# Mutating a minibinder against archemetzincin

The target was archemetzincin from an Ignavibacteria bacterium, possibly a single domain of it: MPQAAILLINFNSSLIIPAIEDNLKKKFNLISDLIIPDIDLRNYYSESRDQYYSTKLIEFSLNKYSHYDKILSLTDFDLYVPVLTFVFGEAQLNGKAAIVSAHRLYPEFYGLPQNDELFISRLIKEINHELGHTYGLRHCLDFQCVMHSSSNVDEIDIKAEDFCESCRLKIR

The starting binder had 69 residues: MKNGPEHDGKFNPDSKDATIEVLEQYLEELEYVDEEARKQGLPEPNKKVKKMARAKLKELKEEKARENQ

This is the structural model for those sequences.
Amino acid sequence: MPQAAILLINFNSSLIIPAIEDNLKKKFNLISDLIIPDIDLRNYYSESRDQYYSTKLIEFSLNKYSHYDKILSLTDFDLYVPVLTFVFGEAQLNGKAAIVSAHRLYPEFYGLPQNDELFISRLIKEINHELGHTYGLRHCLDFQCVMHSSSNVDEIDIKAEDFCESCRLKIR
Amino acid sequence: MKNGPEHDGKFNPDSKDATIEVLEQYLEELEYVDEEARKQGLPEPNKKVKKMARAKLKELKEEKARENQ
């Protein structure tokens, strides 16, 4: 069966990891290993942004874990790519590796009370979105599709966890 | 390779770490979606951000050309 590495890079929400593993199995037919990588995070940090460079973290994951069929990095750190203020995540198009930041998915980030159900929903949507790119999907125009581009959590909250029929067929 | 911007979709025209290569990749990502919209007779969702990103790209190419003279 295809195998995924789940890399935990300063990801502290351990109670939700079983839900993430179940989602990978059900949506993508992936069995997963949990890994805390040995990484020197200083090499990826931008002091001026107080953010980590997502593209370089993807490169790290590919260099160390390319024997897996898919690689999903999860982090509580805030991420950037050059030219953008931040990213919720990044992925290879038609590749193995994706990264997702939970940093801006917590309701607490926006001054709201803890809400695990909302956080889990947001995180699963972003995970499925980034893994969709690894299967070759680009952004979708359907507002209900998980592949629809989202620039804020309100847009994440209104879309589904699932691919629309058109996107689902492209994965096959 | 990149999943385009997730927050507000706001291009940062003042980015000190922008490169020609990243901007070109970002523009290709935006154009793919906008081409799909045009095929369906729909408005382009990324028209404004593409304009800003193209202006920044032109600026970086001109700066590189001056440095090579």

The binder's long N-terminal loop and first helix met the target's hydrophobic Pro82, Val83 and Leu84, with Arg49 contributing a salt bridge. The helix also reached target Arg138, His139 and Leu141. All structures and effects described here came from computation, and none was measured in an experiment.

## D8I and Q40I

Binder Asp8, in the loop, had no stable contact, and helix residue Gln40 grazed target Leu141. The mutant was predicted to impair binding. Ile8 leaned on target Leu84, while Ile40 stayed peripheral. The added contact did not explain the loss.

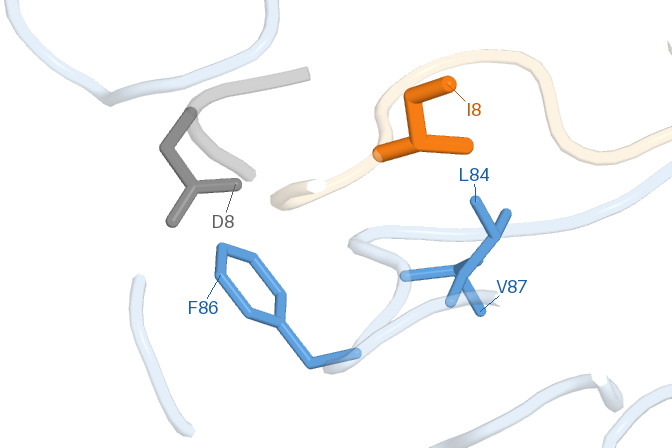
D8I near target Leu84, Phe86 and Val87, with the old side chain gray, the new one orange and target residues blue. Dashes in these pictures mark polar contacts in a single prediction; a bond that most other predictions lack is treated as absent in the text.

## E6Y and Y32M

The binder's loop residue Glu6 skirted target Gly89, Glu130 and His139, and helix residue Tyr32 lay against target Arg138. Together, the mutations were predicted to impair binding severely. Tyr6 made only glancing contacts, Met32 still met Arg138, and binder Val22 left target Pro82. Methionine may have covered the flat guanidinium group less well than a ring.

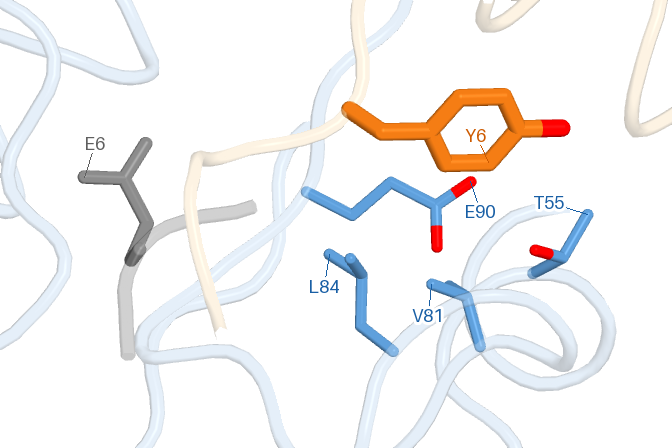
E6Y near target Val81, Leu84 and Glu90.

## M1A, E6Y and A18M

In the binder's loop, Met1 rested on target Gln92, Glu6 was loosely placed, and Ala18 brushed target Pro82 and Val83. This combination was predicted to improve binding and became the parent sequence. The binder repositioned, with Tyr6 against target Val81 and Glu90, Met18 against Val83, and Ala1 hardly engaged. Binder Asn3 and Gly4 gained hydrogen bonds to target Glu90 and Ala91. Better hydrophobic coverage probably helped, though no single mutation could be credited.

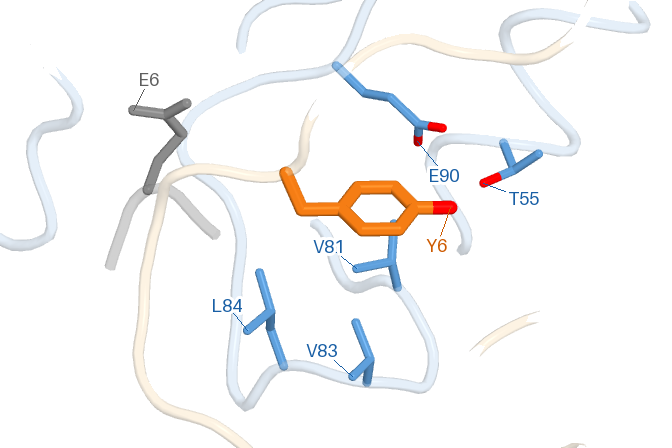
E6Y with target Val81, Val83, Leu84 and Glu90.

## A37I

Ala37 in the binder's helix sat against target Leu141. Isoleucine here was predicted to impair binding. It kept that contact, but binder His7 lost target His129 and Glu130. The branched side chain may have been too bulky for a close fit.

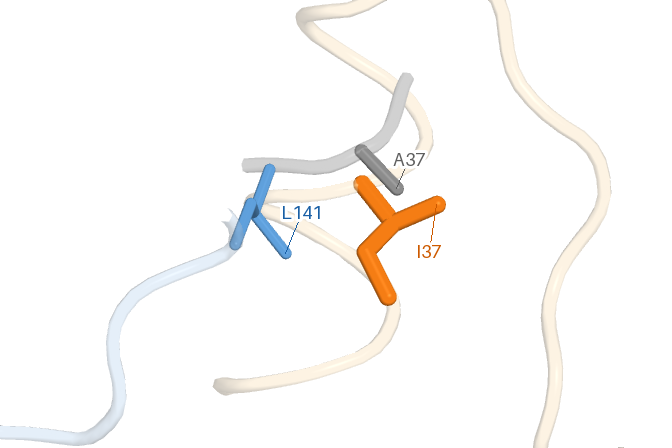
A37I beside target Leu141.

## F11W

The binder's loop residue Phe11 lightly touched target Val83 and Leu84. The larger ring was predicted to impair binding. Trp11 pressed on Val83, but the hydrogen bonds from binder Asn3 and Gly4 disappeared, suggesting that accommodating it disturbed the loop.

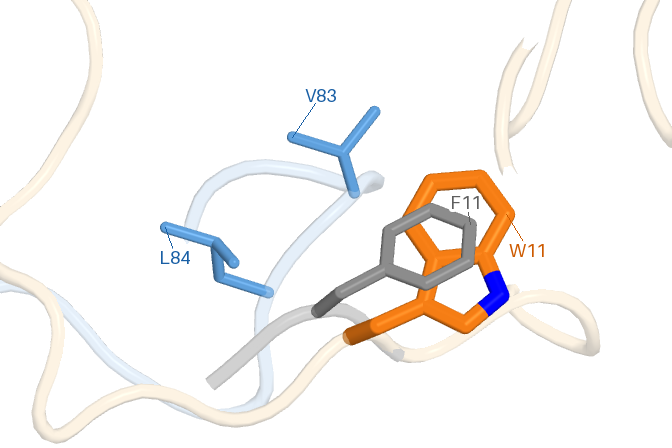
F11W beside target Val83 and Leu84.

## G4W and L23Q

Binder Gly4 formed a backbone hydrogen bond with target Ala91, while helix residue Leu23 only grazed target Val83. The pair was predicted to impair binding sharply. Trp4 lost that bond, and binder Asn3 and His7 lost theirs. Tryptophan may not have suited a backbone shape open to glycine, and polar Gln23, still marginal at the interface, may have weakened the binder's own packing.

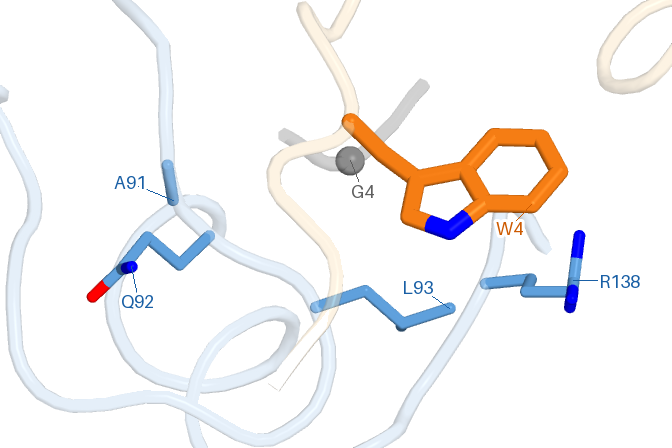
G4W near target Ala91, Gln92, Leu93 and Arg138.

## D8S and L23F

Binder Asp8 now lay along target residues Phe86 to Phe88 and hydrogen-bonded to the backbone of Phe88 and Gly89, though near the acidic Glu126 and Glu130. Binder Leu23 remained at the edge of target Val83. These mutations were predicted to impair binding greatly. Ser8 met target Leu84 and Val87, and Phe23 reached Val83, but Asp8's hydrogen bonds were gone. Relief from charge repulsion apparently did not cover the combined cost.

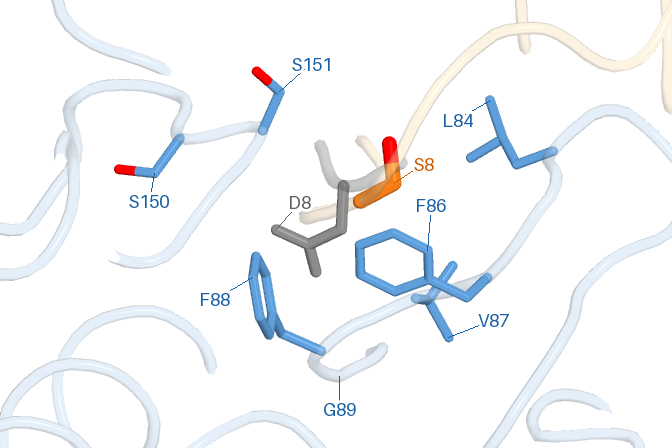
D8S among target Leu84, Phe86, Val87, Phe88 and Gly89.

## E36L

Glu36 in the binder's helix made slight contact with target Leu141. Leucine was predicted to leave binding essentially unchanged and was not kept. It did settle against Leu141, so extra hydrophobic contact there seemed to be worth little.

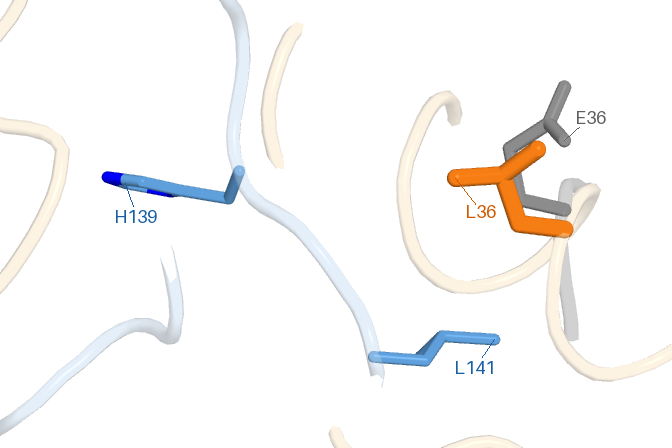
E36L near target His139 and Leu141.

## Y6H and V22D

Binder Tyr6 contacted target Val81 and Glu90, and helix residue Val22 contacted target Val83. This mutant was predicted to improve binding, making it the new parent sequence. His6 kept both partners and added target Leu84, while Asp22 lay against target Pro82. Binder Pro5 gained a backbone hydrogen bond to target His133. The smaller ring may have fitted better, or aspartate may have stabilized the start of the helix.

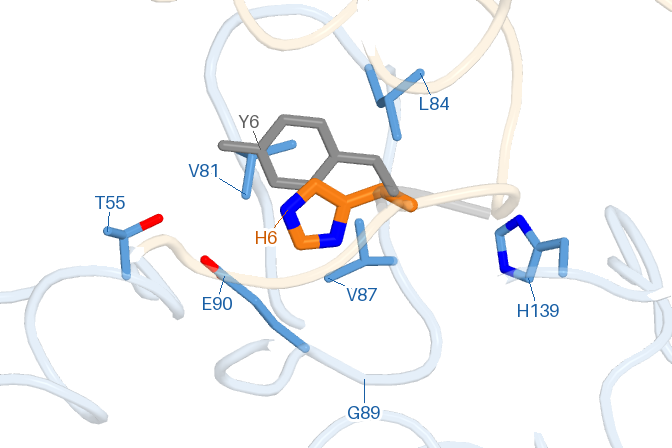
Y6H among target Val81, Leu84 and Glu90.

## A1L, N3V and P5E

At the binder's N-terminus, Ala1 skimmed target Gln92 and Leu93, Asn3 hydrogen-bonded to target Glu90, and Pro5 engaged target His133 and His139. The mutations were predicted to have little net effect on binding and were dropped. Leu1 gained packing with target Leu62 and Gln92, Val3 touched Glu90 without the hydrogen bond, and Glu5 loosened from both histidines. Gains and losses may have cancelled.

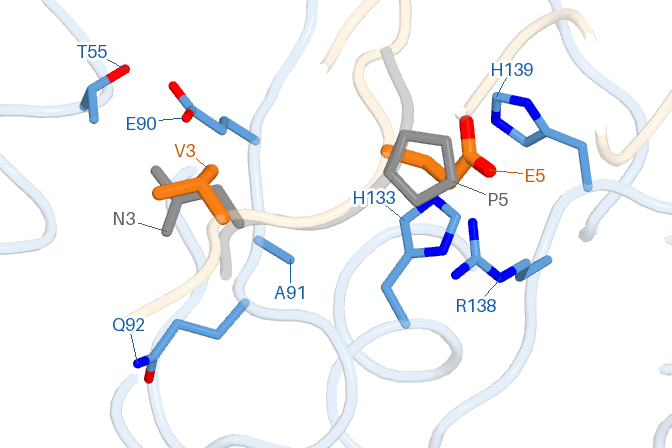
P5E and N3V near target Glu90, His133 and His139.

## G9M

Gly9 in the binder's loop had only faint contact with target Thr85, Phe86 and Ser151. Methionine was predicted to improve binding and joined the parent sequence. Met9 nestled among target Leu84, Phe86, Val87 and Ser151, forming a backbone hydrogen bond with the serine. The binder shifted: His7 reached target Tyr110 and Asp8 bonded to target Asn152, while Gly4 and Pro5 lost their hydrogen bonds. The flexible, nonpolar side chain likely filled space that glycine had left empty.

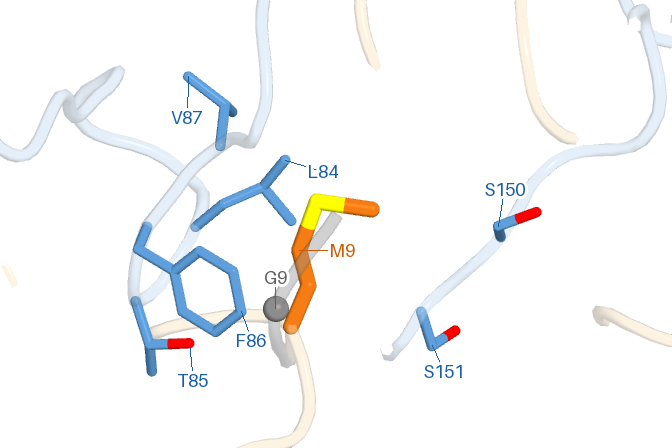
G9M among target Leu84, Phe86, Val87 and Ser151.

## L23F

Binder Leu23 still scarcely met target Val83. On its own, phenylalanine was predicted to impair binding severely. The contacts were unchanged and offered no explanation. Since every mutant that replaced Leu23 fared badly, leucine may have supported the binder's fold.

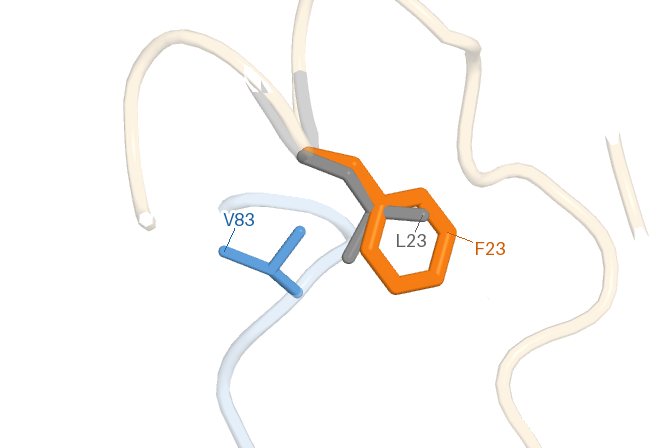
L23F near target Val83.

## F11M, S15M and L42F

These mutations all lay in binder loops. Phe11 rested on target Val83, Ser15 hydrogen-bonded to target Arg49 and the Pro82 backbone, and Leu42 brushed target Leu141. The mutant was predicted to impair binding. Met11 touched only lightly, Met15 and Phe42 had no lasting contact, and binder Asp17 lost its salt bridge to Arg49. Removing serine's hydroxyl plausibly unravelled that polar network.

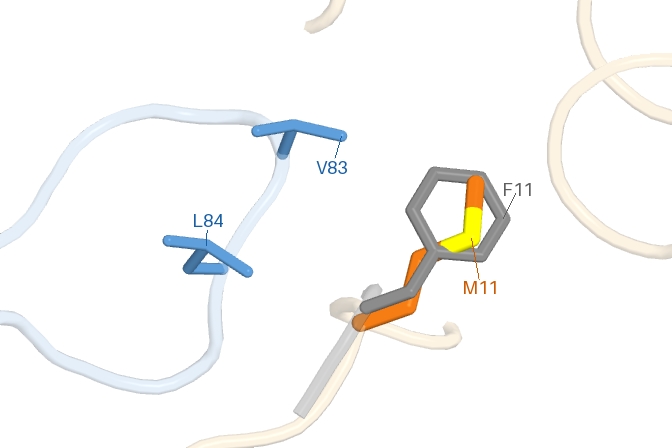
F11M beside target Val83 and Leu84.

## D17W and Y32W

The binder's loop residue Asp17 paired with target Arg49 and touched Pro82, while Tyr32 lay against target Arg138. The two tryptophans were predicted to impair binding. Trp32 kept its partner, but Trp17 only grazed Pro82, and binder Ser15 also let go of Arg49. The missing negative charge was a likely cause.

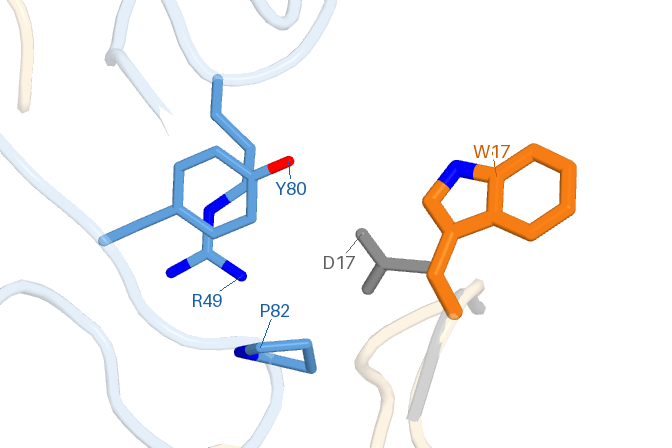
D17W near target Arg49, Tyr80 and Pro82.

## D8S, S15T and M18F

Binder Asp8 hydrogen-bonded to target Thr85 and Asn152, Ser15 bonded to target Arg49 and Pro82, and Met18 covered target Val83. This set was predicted to impair binding heavily. Ser8 retained only the Asn152 bond and Thr15 lost both of serine's, although Phe18 reached Pro82 as well as Val83. Even conservative swaps seemed to upset the hydrogen-bond geometry.

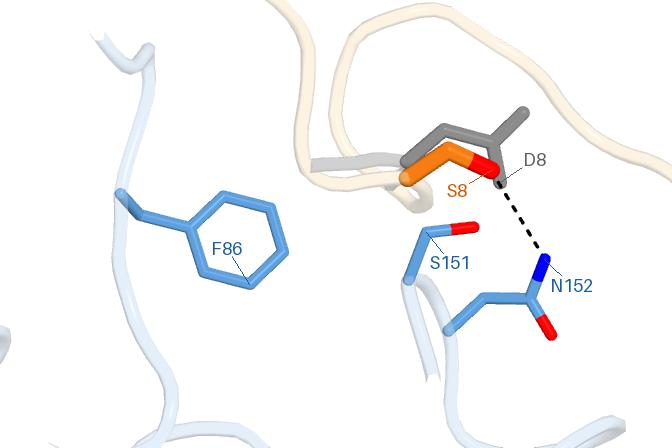
D8S near target Phe86, Ser151 and Asn152.

## N3H and Y26F

Binder Asn3 no longer had a stable partner, and helix residue Tyr26 lay across target Val83 and Leu84. The pair was predicted to make little difference to binding, so the parent sequence stayed. His3 reached target Tyr110 and Phe26 kept both contacts, suggesting that the ring mattered more than its hydroxyl.

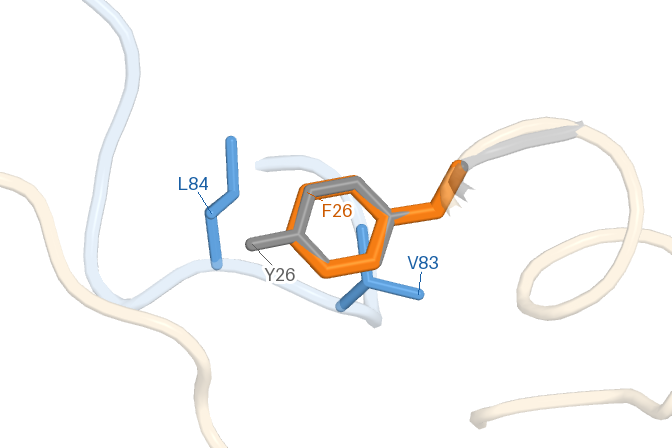
Y26F against target Val83 and Leu84.

## F11W and D17S

Binder Phe11 sat on target Val83, and Asp17 held the salt bridge to target Arg49. Changing both was predicted to impair binding. Trp11 still met Val83, but neutral Ser17 could not replace the ion pair. Either could have contributed, since F11W had already been unfavorable alone.

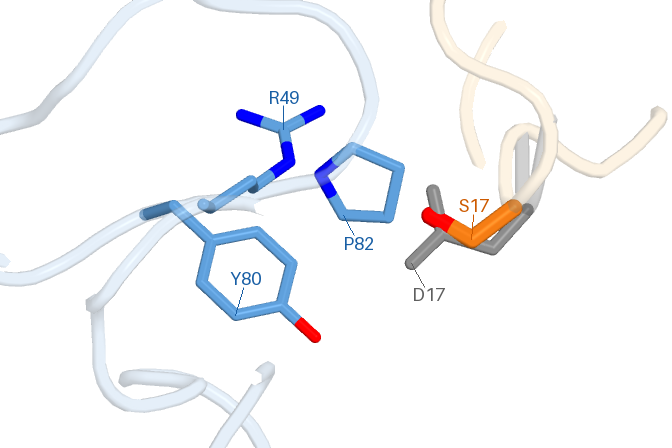
D17S near target Arg49, Tyr80 and Pro82.

## H6Y and D8H

Binder His6 now just brushed target Arg104, while Asp8 bonded to target Thr85 and Asn152. The mutant was predicted to impair binding drastically. The binder moved, leaving Tyr6 without a stable partner and His8 without either bond. Binder His7 also lost target Tyr110, and Lys10 lost a hydrogen bond to Thr85. Asp8 may have been holding this stretch in place.

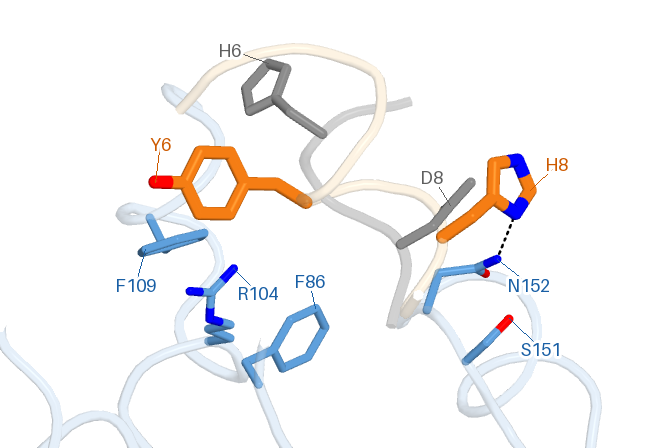
D8H and H6Y near target Phe86, Arg104, Ser151 and Asn152.

## What the target wants from a binder

The best design carried M1A, E6H, G9M, A18M and V22D. It was predicted to bind far better than the start, with a confidently modelled interface.

Its sequence was: AKNGPHHDMKFNPDSKDMTIEDLEQYLEELEYVDEEARKQGLPEPNKKVKKMARAKLKELKEEKARENQ

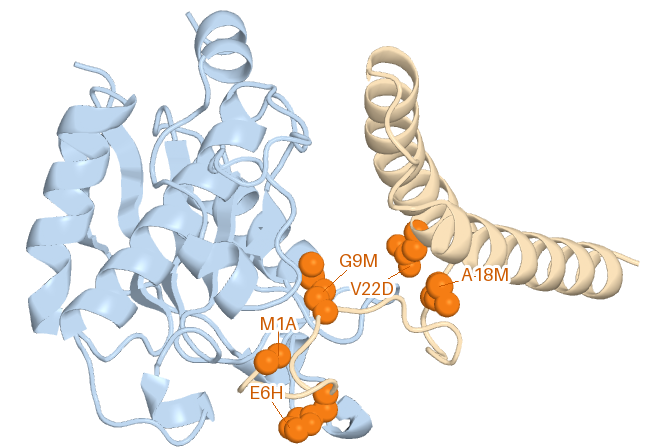
The final complex, with the target pale blue, the binder pale orange and side chains that differ from the start as orange spheres.

The predictions favored a binder loop following the target's Val83 to Val87 segment. Its clearest anchor was Met9, the only mutation predicted to improve binding alone. Binder Lys10 and Asn12 supplied backbone hydrogen bonds, while Phe11, Met18 and an aromatic ring at position 26 covered the hydrophobic Val83 and Leu84 patch.

Around this center, the predictions favored small polar binder residues: Asp8 for target Thr85 and Asn152, and Ser15 with acidic Asp17 for target Arg49. Binder His7 lay against target Phe109 and Tyr110. On the binder's helix, Glu28 and Tyr32 engaged target Arg138, and the small Ala37 suited target Leu141.

The predictions argued against enlarging binder Phe11 or Ala37 and against replacing Leu23, despite its slight target contact. Mutants that replaced Asp8, Ser15 or Asp17 also consistently fared worse, though always alongside other mutations.